The target is the small subunit of exodeoxyribonuclease 7 from Cyanophyceae, possibly a single domain of it. Its binding site is a long, mostly helical surface where hydrophobic side chains mix with glutamates, and its partner here is a helical minibinder of 92 residues. All structures and binding changes described are computed predictions, not laboratory measurements.

Target sequence: METQSDSNLTDSNLTEIPSGETWNYEATVAKVETIIRQIETGELELAEVFDQFSAAVEYLHQCEDFLDQRQQQMDLLIETLTNDSDF

Starting binder: SPLERLKIWLARARAYIRGLKEEYRGNPSMQSAFNAVQEAFDEIEEEVKEEDSDEEIYRKVRRILQRKLDEFRRRLERVRNRLLRRFGRIFN

Folding the sequences together gives this model.
């Protein structure tokens, strides 16, 4: 049972990805899935729903940025291999 | 009434998000996140009707927010699966 910094989701550094090499796509999606379930079940007060919704959207945008960066890196690699331009 | 409380909450939430957008003007990822939140608020205002009961209003709000997050998550999963299929590995 690992309980890393689950309690860290609310405030400090929420606008930045934790040290880049330790950030994890699947762990971040799991946090979003938890938030979705909490909103769906109706357990949250309305103010909490807005807070958790905003956190989830931020997590999803972090995931989107990661996927965009990977796609760009793969596109560049393919172009380099087909063009063989070393500049 | 629940509708009046919702309108008050949305007005406060919009003002709060507007302040955050100003505070994080130089952060494109945060701007995108806050824009998505504002879009969800717009959907709530379009879907909630004056004749809705209290329970209907609360269900609509929760369902709209949950659906938007789930749609976003599913779209990202499709992109991820496409990258994995095309390139083999994108994660370590």
């Amino acid at each position: 049972m690992e309980t890393q910094s689950d309690s860290n989701l609310t405030d400090s550094n929420l606008t930045e990805i934790p040290s880049g090499e330790t950030w994890n796509y699947e762990a971040t999606v799991a946090k979003v899935e938890t938030i979705i379930r909490q909103i769906e079940t109706g357990e949250l007060e309305l103010a909490e729903v807005f807070d958790q919704f905003s956190a989830a959207v931020e997590y999803l945008h972090q995931c989107e940025d990661f996927l965009d960066q990977r796609q760009q890196q793969m596109d560049l690699l393919i172009e380099t291999l087909t063009n063989d331009s070393d500049f | 009434s629940p509708l009046e409380r919702l309108k008050i909450w949305l007005a406060r939430a919009r003002a709060y998000i507007r302040g955050l957008k100003e505070e994080y003007r130089g952060n494109p990822s945060m701007q995108s996140a806050f824009n998505a939140v504002q879009e969800a608020f717009d959907e709530i205002e379009e879907e909630v009707k004056e004749e809705d009961s209290d329970e209907e209003i609360y269900r609509k709000v929760r369902r709209i927010l949950q659906r938007k997050l789930d749609e976003f998550r599913r779209r990202l999963e499709r992109v991820r699966n496409r990258l994995l299929r095309r390139f083999g590995r994108i994660f370590n």

Most of the binder's contacts come from helix 3. Each variant is made from the running best and compared with it, beginning with the starting binder.

Problem: What does V61Q, in binder helix 3, do to predicted binding?

Solution: It is predicted to weaken binding greatly. Valine only grazes target L46, and the glutamine variant cannot be placed reliably on the target. So faint a contact does not explain so large a loss. V61 stays.

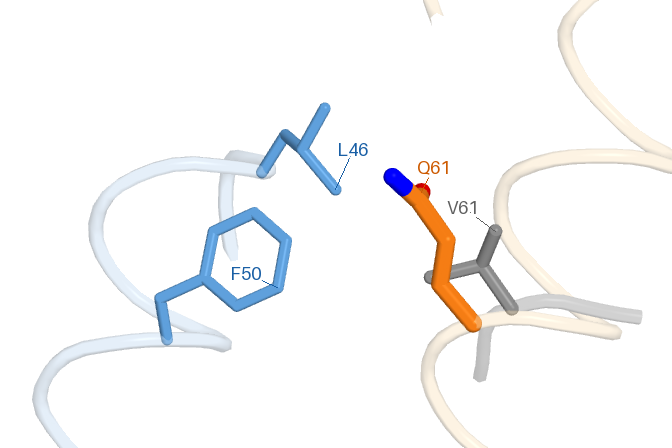
V61Q is overlaid on the earlier pose near target L46 and F50, with the old side chain gray, the new one orange and target residues blue. These views use one predicted model apiece and draw its polar contacts as dashes; the text goes by what most predictions agree on, which may be fewer bonds.

Problem: How does L76N, farther along helix 3, fare?

Solution: It comes out behind in the prediction and is dropped. Leucine rests against target L60, E64 and L67. Asparagine, in a shifted pose, keeps the L67 contact and forms backbone-mediated hydrogen bonds with target Y25 and E64. These apparently do not repay the lost hydrophobic packing.

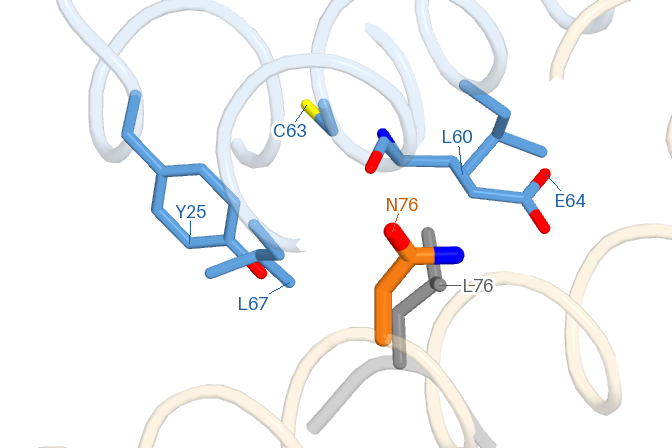
L76N is shown with target Y25, L60, C63, E64 and L67.

Problem: What happens with the longer amide of L76Q?

Solution: Predicted affinity decreases sharply. Leucine's fit against target L60, E64 and L67 gives way to an uncertain binding arrangement. Glutamine has more reach than asparagine, but its polar tip probably suits this leucine-lined patch poorly. L76 remains.

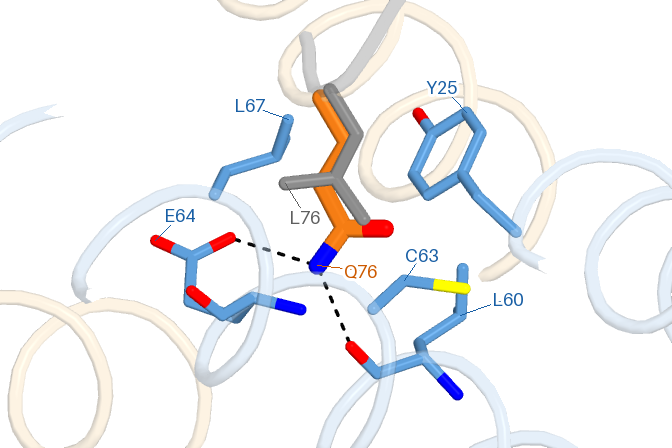
L76Q is shown with target Y25, L60, C63, E64 and L67.

Problem: How does the modelled interface respond to L65S in helix 3?

Solution: It deteriorates severely, so L65 is kept. Leucine lies against the rings of target F50 and F53, whereas the serine variant has no dependable placement. Serine is probably too small and polar to cover that aromatic surface.

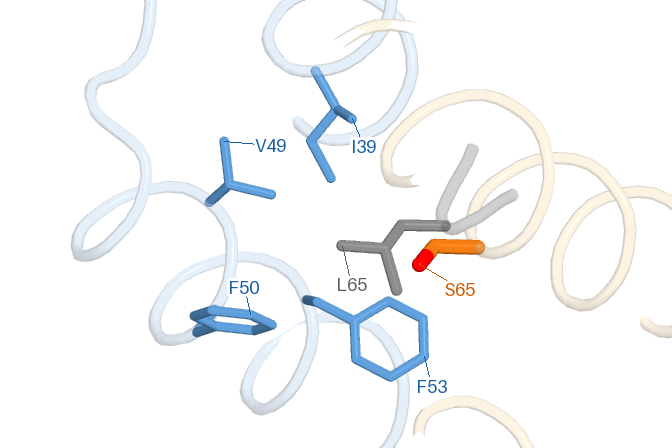
L65S is overlaid on the earlier pose beside target I39, V49, F50 and F53.

Problem: L76R brings a positive charge to helix 3. What follows?

Solution: The substitution is predicted to be highly damaging and is discarded. Target E64, one of leucine's neighbors, could in principle pair with arginine, yet no trustworthy complex emerges. As with the amides, losing nonpolar contact with target L60 and L67 is a likely cause.

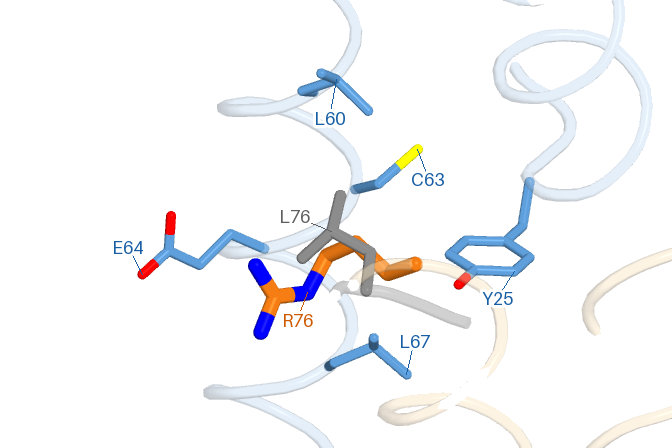
L76R is shown with target Y25, L60, C63, E64 and L67.

Problem: Where does R80I, one helical turn onward, rank?

Solution: It falls far behind in the prediction, and R80 stays. Arginine leans on target Y25 and L67 and forms a salt bridge with target E26. Isoleucine has neither that reach nor that charge, which may explain why the variant's position on the target is unresolved.

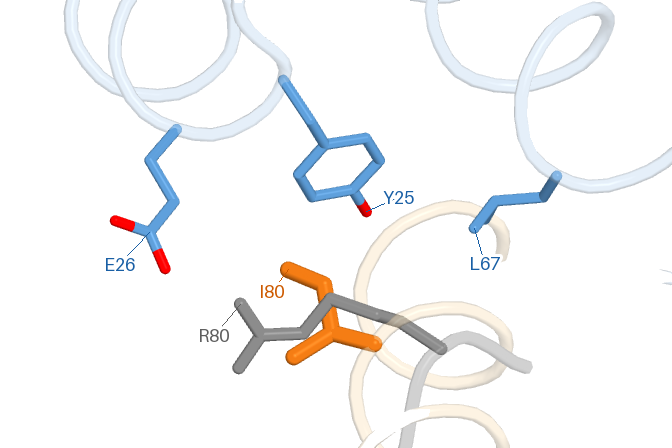
R80I is overlaid on the earlier pose beside target Y25, E26 and L67.

Problem: What is the effect of R89F, near the end of helix 3?

Solution: It is predicted to be tolerated, with essentially no change. Neither arginine nor phenylalanine touches the target consistently, so there seems little to gain or lose. The running best is unchanged.

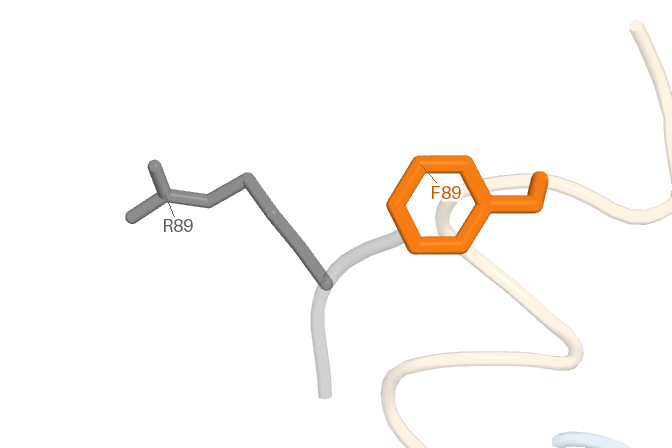
R89F is shown with the old binder overlaid on the new pose and no target residue close enough to draw.

Problem: How does L65R in helix 3 compare with the running best?

Solution: Predicted binding is much weaker, and the variant is set aside. Leucine's contact with target F50 and F53 is replaced by no well-defined arrangement. Since small serine and long arginine both do badly, the position seems to need hydrophobic character and not simply bulk.

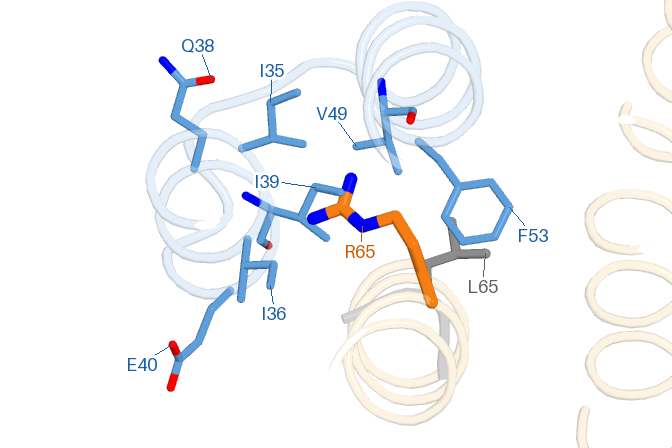
L65R is overlaid on the earlier pose among target residues including I36, I39, E40, V49 and F53.

Problem: What does R80L do in helix 3?

Solution: Predicted affinity drops steeply. Arginine engages target Y25, E26 and L67, while the leucine variant cannot be docked with any certainty. Together with R80I, this suggests that hydrocarbon alone cannot replace a long side chain that also pairs with glutamate. R80 is retained.

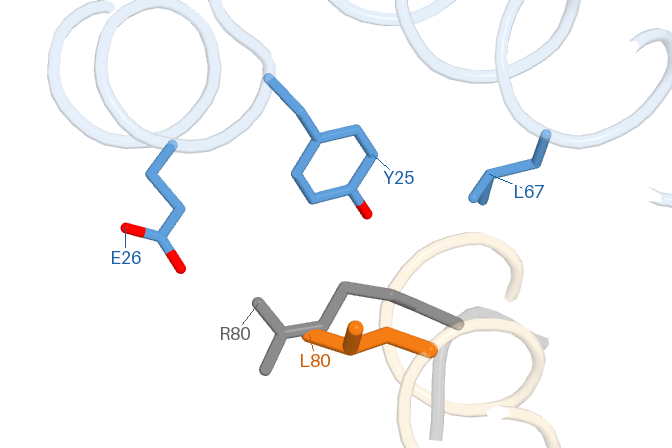
R80L is overlaid on the earlier pose beside target Y25, E26 and L67.

Problem: How does I90F, at the tip of helix 3, turn out?

Solution: It comes out about level in the prediction and is not adopted. Isoleucine merely brushes target R70 and M74, and phenylalanine finds no lasting contact, consistent with a peripheral position.

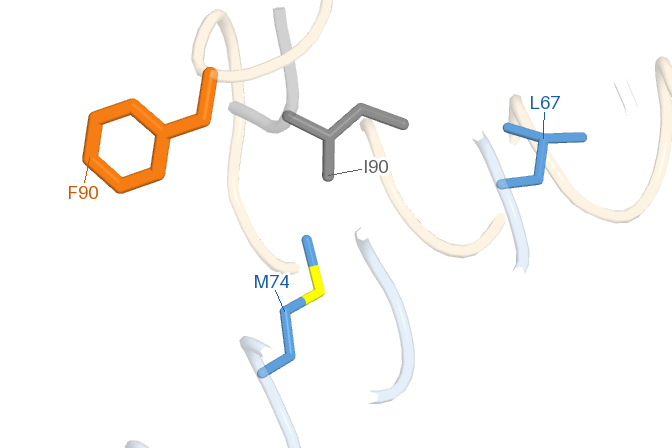
I90F is shown with target L67 and M74.

Problem: F72Y adds a hydroxyl to a ring in helix 3. What is the result?

Solution: It is predicted to strengthen binding and becomes the running best. Phenylalanine sits against target L60 and E64. Tyrosine keeps the L60 contact and hydrogen-bonds to E64, so it plausibly suits this boundary between nonpolar and charged surface. Elsewhere, binder I90 now settles against target M74.

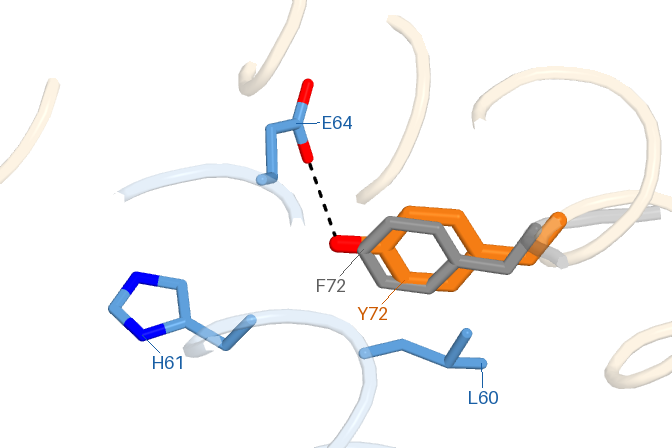
F72Y is shown with target L60, H61 and E64.

Problem: Y24F removes a hydroxyl from a ring in helix 1. What is the result?

Solution: Predicted affinity increases, making F72Y+Y24F the running best. Tyrosine touches and hydrogen-bonds to target H61, whereas phenylalanine has no persistent target contact. The contacts do not account for the gain.

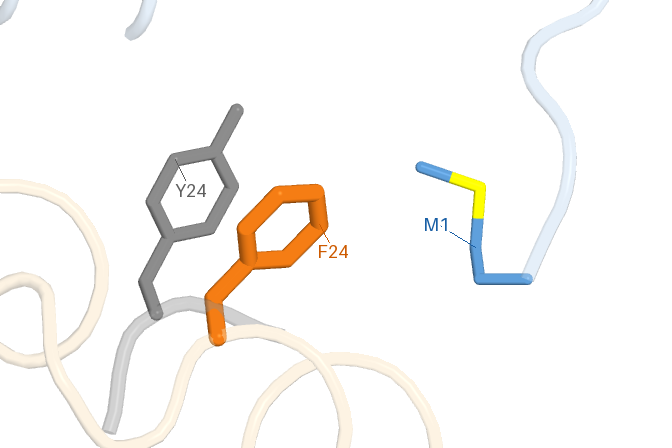
Y24F is shown near target M1, with the old binder overlaid on the new pose.

Problem: How does D70I in helix 3 affect the modelled interface?

Solution: The interface deteriorates in the model, so D70 stays. Aspartate hardly reaches target I36, and isoleucine makes fuller contact with it. Binder Q66 also gains a hydrogen bond to target E40. However, binder W9, Q66 and F91 lose their packing against target F53, I39 and L77, respectively, and these scattered losses may outweigh the gains.

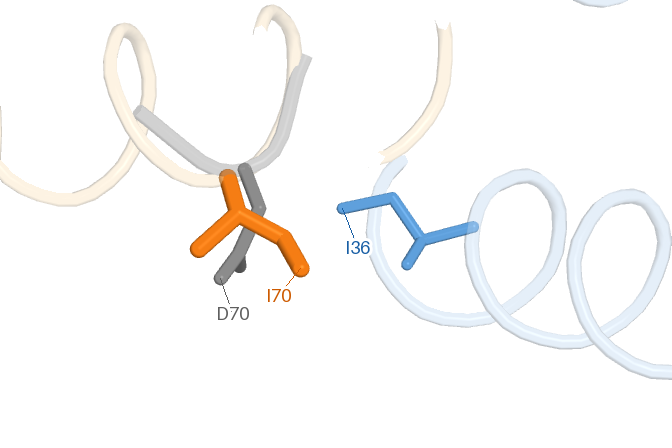
D70I is shown with target I36.

Problem: What comes of A33Y in helix 2?

Solution: It is predicted to be damaging and is not carried forward. Alanine only skims target E64, while tyrosine rests on target V57. Meanwhile binder W9, Q66 and R73 lose hold of target F53, I39 and V29, respectively. The larger ring may nudge the binder out of its fit elsewhere.

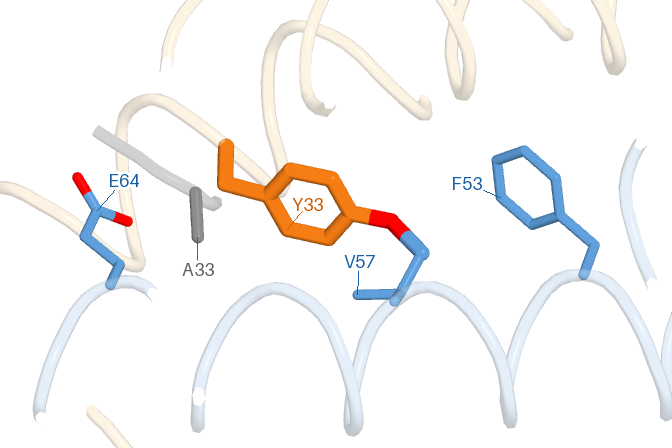
A33Y is shown with target F53, V57 and E64.

Problem: Where does Q66F in helix 3 stand against the running best?

Solution: It trails in the prediction, and Q66 is kept. Glutamine contacts target I36, I39 and E40, but phenylalanine misses I39. Binder R73 also parts from target V29, and binder F91 from target L77. A rigid ring may fit this partly polar spot less well than a flexible amide.

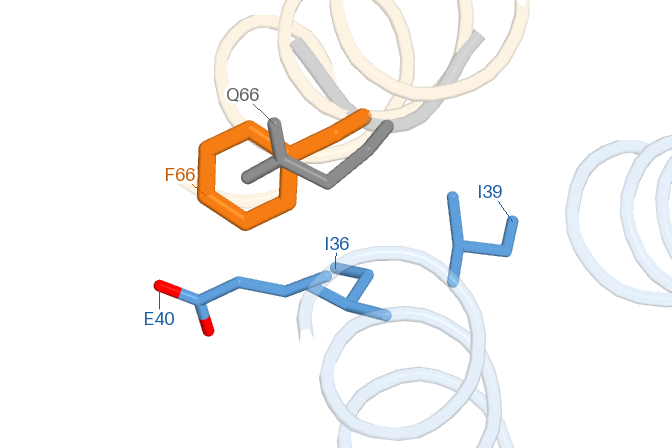
Q66F is shown with target I36, I39 and E40.

Problem: What does R5V, early in helix 1, do?

Solution: Predicted affinity is about the same, so the running best stands. Arginine has only a glancing contact with target A47, and valine has none that persists, suggesting that the position contributes little.

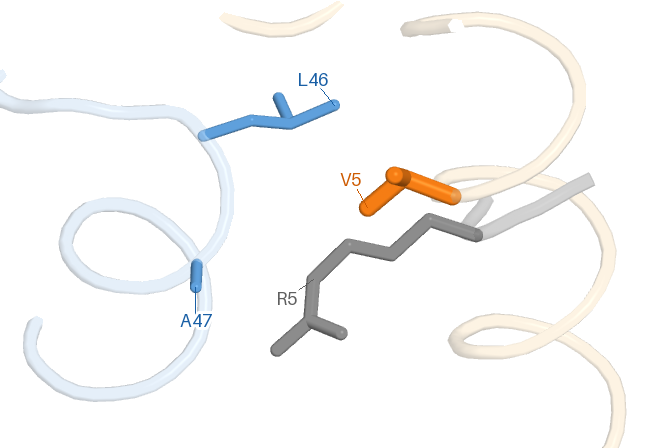
R5V is shown with target L46 and A47.

Problem: How does Y72F in helix 3 fare, with binder F24 in place?

Solution: It is predicted to weaken binding greatly, and Y72 stays. Phenylalanine lies against target L60 and H61 but cannot make tyrosine's hydrogen bond to target E64, which points to the value of the hydroxyl. The loss exceeds the earlier gain from F72Y, so the hydroxyl may matter more alongside Y24F.

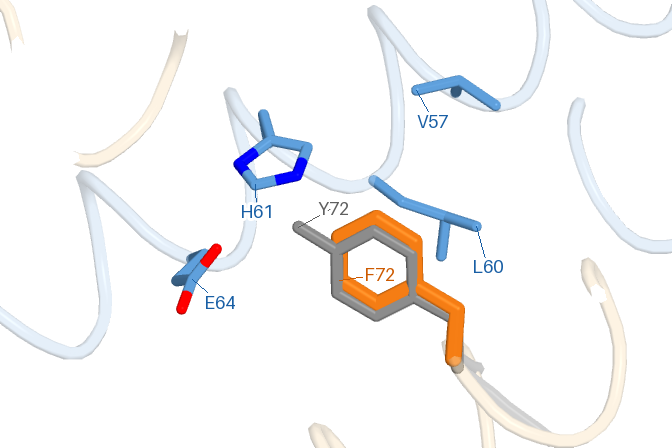
Y72F is shown with target V57, L60, H61 and E64.

The best design overall is F72Y+Y24F. It comes out far ahead of the starting binder in the prediction, and its interface is modelled with confidence.

Final binder: SPLERLKIWLARARAYIRGLKEEFRGNPSMQSAFNAVQEAFDEIEEEVKEEDSDEEIYRKVRRILQRKLDEYRRRLERVRNRLLRRFGRIFN

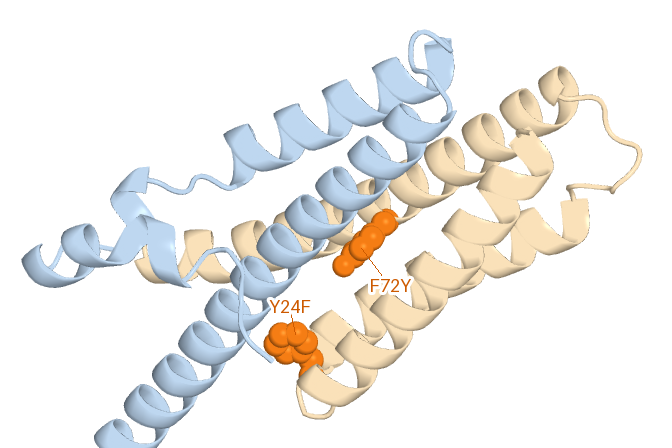
The whole final complex is shown with the target pale blue, the binder pale orange and the side chains that differ from the start as orange spheres.

Against this target, the predictions favor a long helix that covers the hydrophobic patches and offers partners to the neighboring glutamates. They favor leucine at binder position 65, against target F53, and at 76, against target L60 and L67. Position 72 prefers tyrosine, which both touches target L60 and hydrogen-bonds to target E64. Position 80 prefers arginine, which combines packing with a salt bridge to target E26, and 66 does better with glutamine than with phenylalanine. Binder V61 and F24 are also favored, for reasons the contacts leave open. In the model, binder W9 and L69 add hydrophobic packing, and binder R73 and R75 pair with target E33 and E64, though no variant tests them.

The predictions argue against polar or charged side chains at binder positions 65 and 76, glutamine at 61 and aliphatic replacements at 80. They also disfavor isoleucine at 70 and tyrosine at 33, where new local packing comes with lost contacts elsewhere. The substitutions tried at the peripheral positions 5, 89 and 90 make little predicted difference.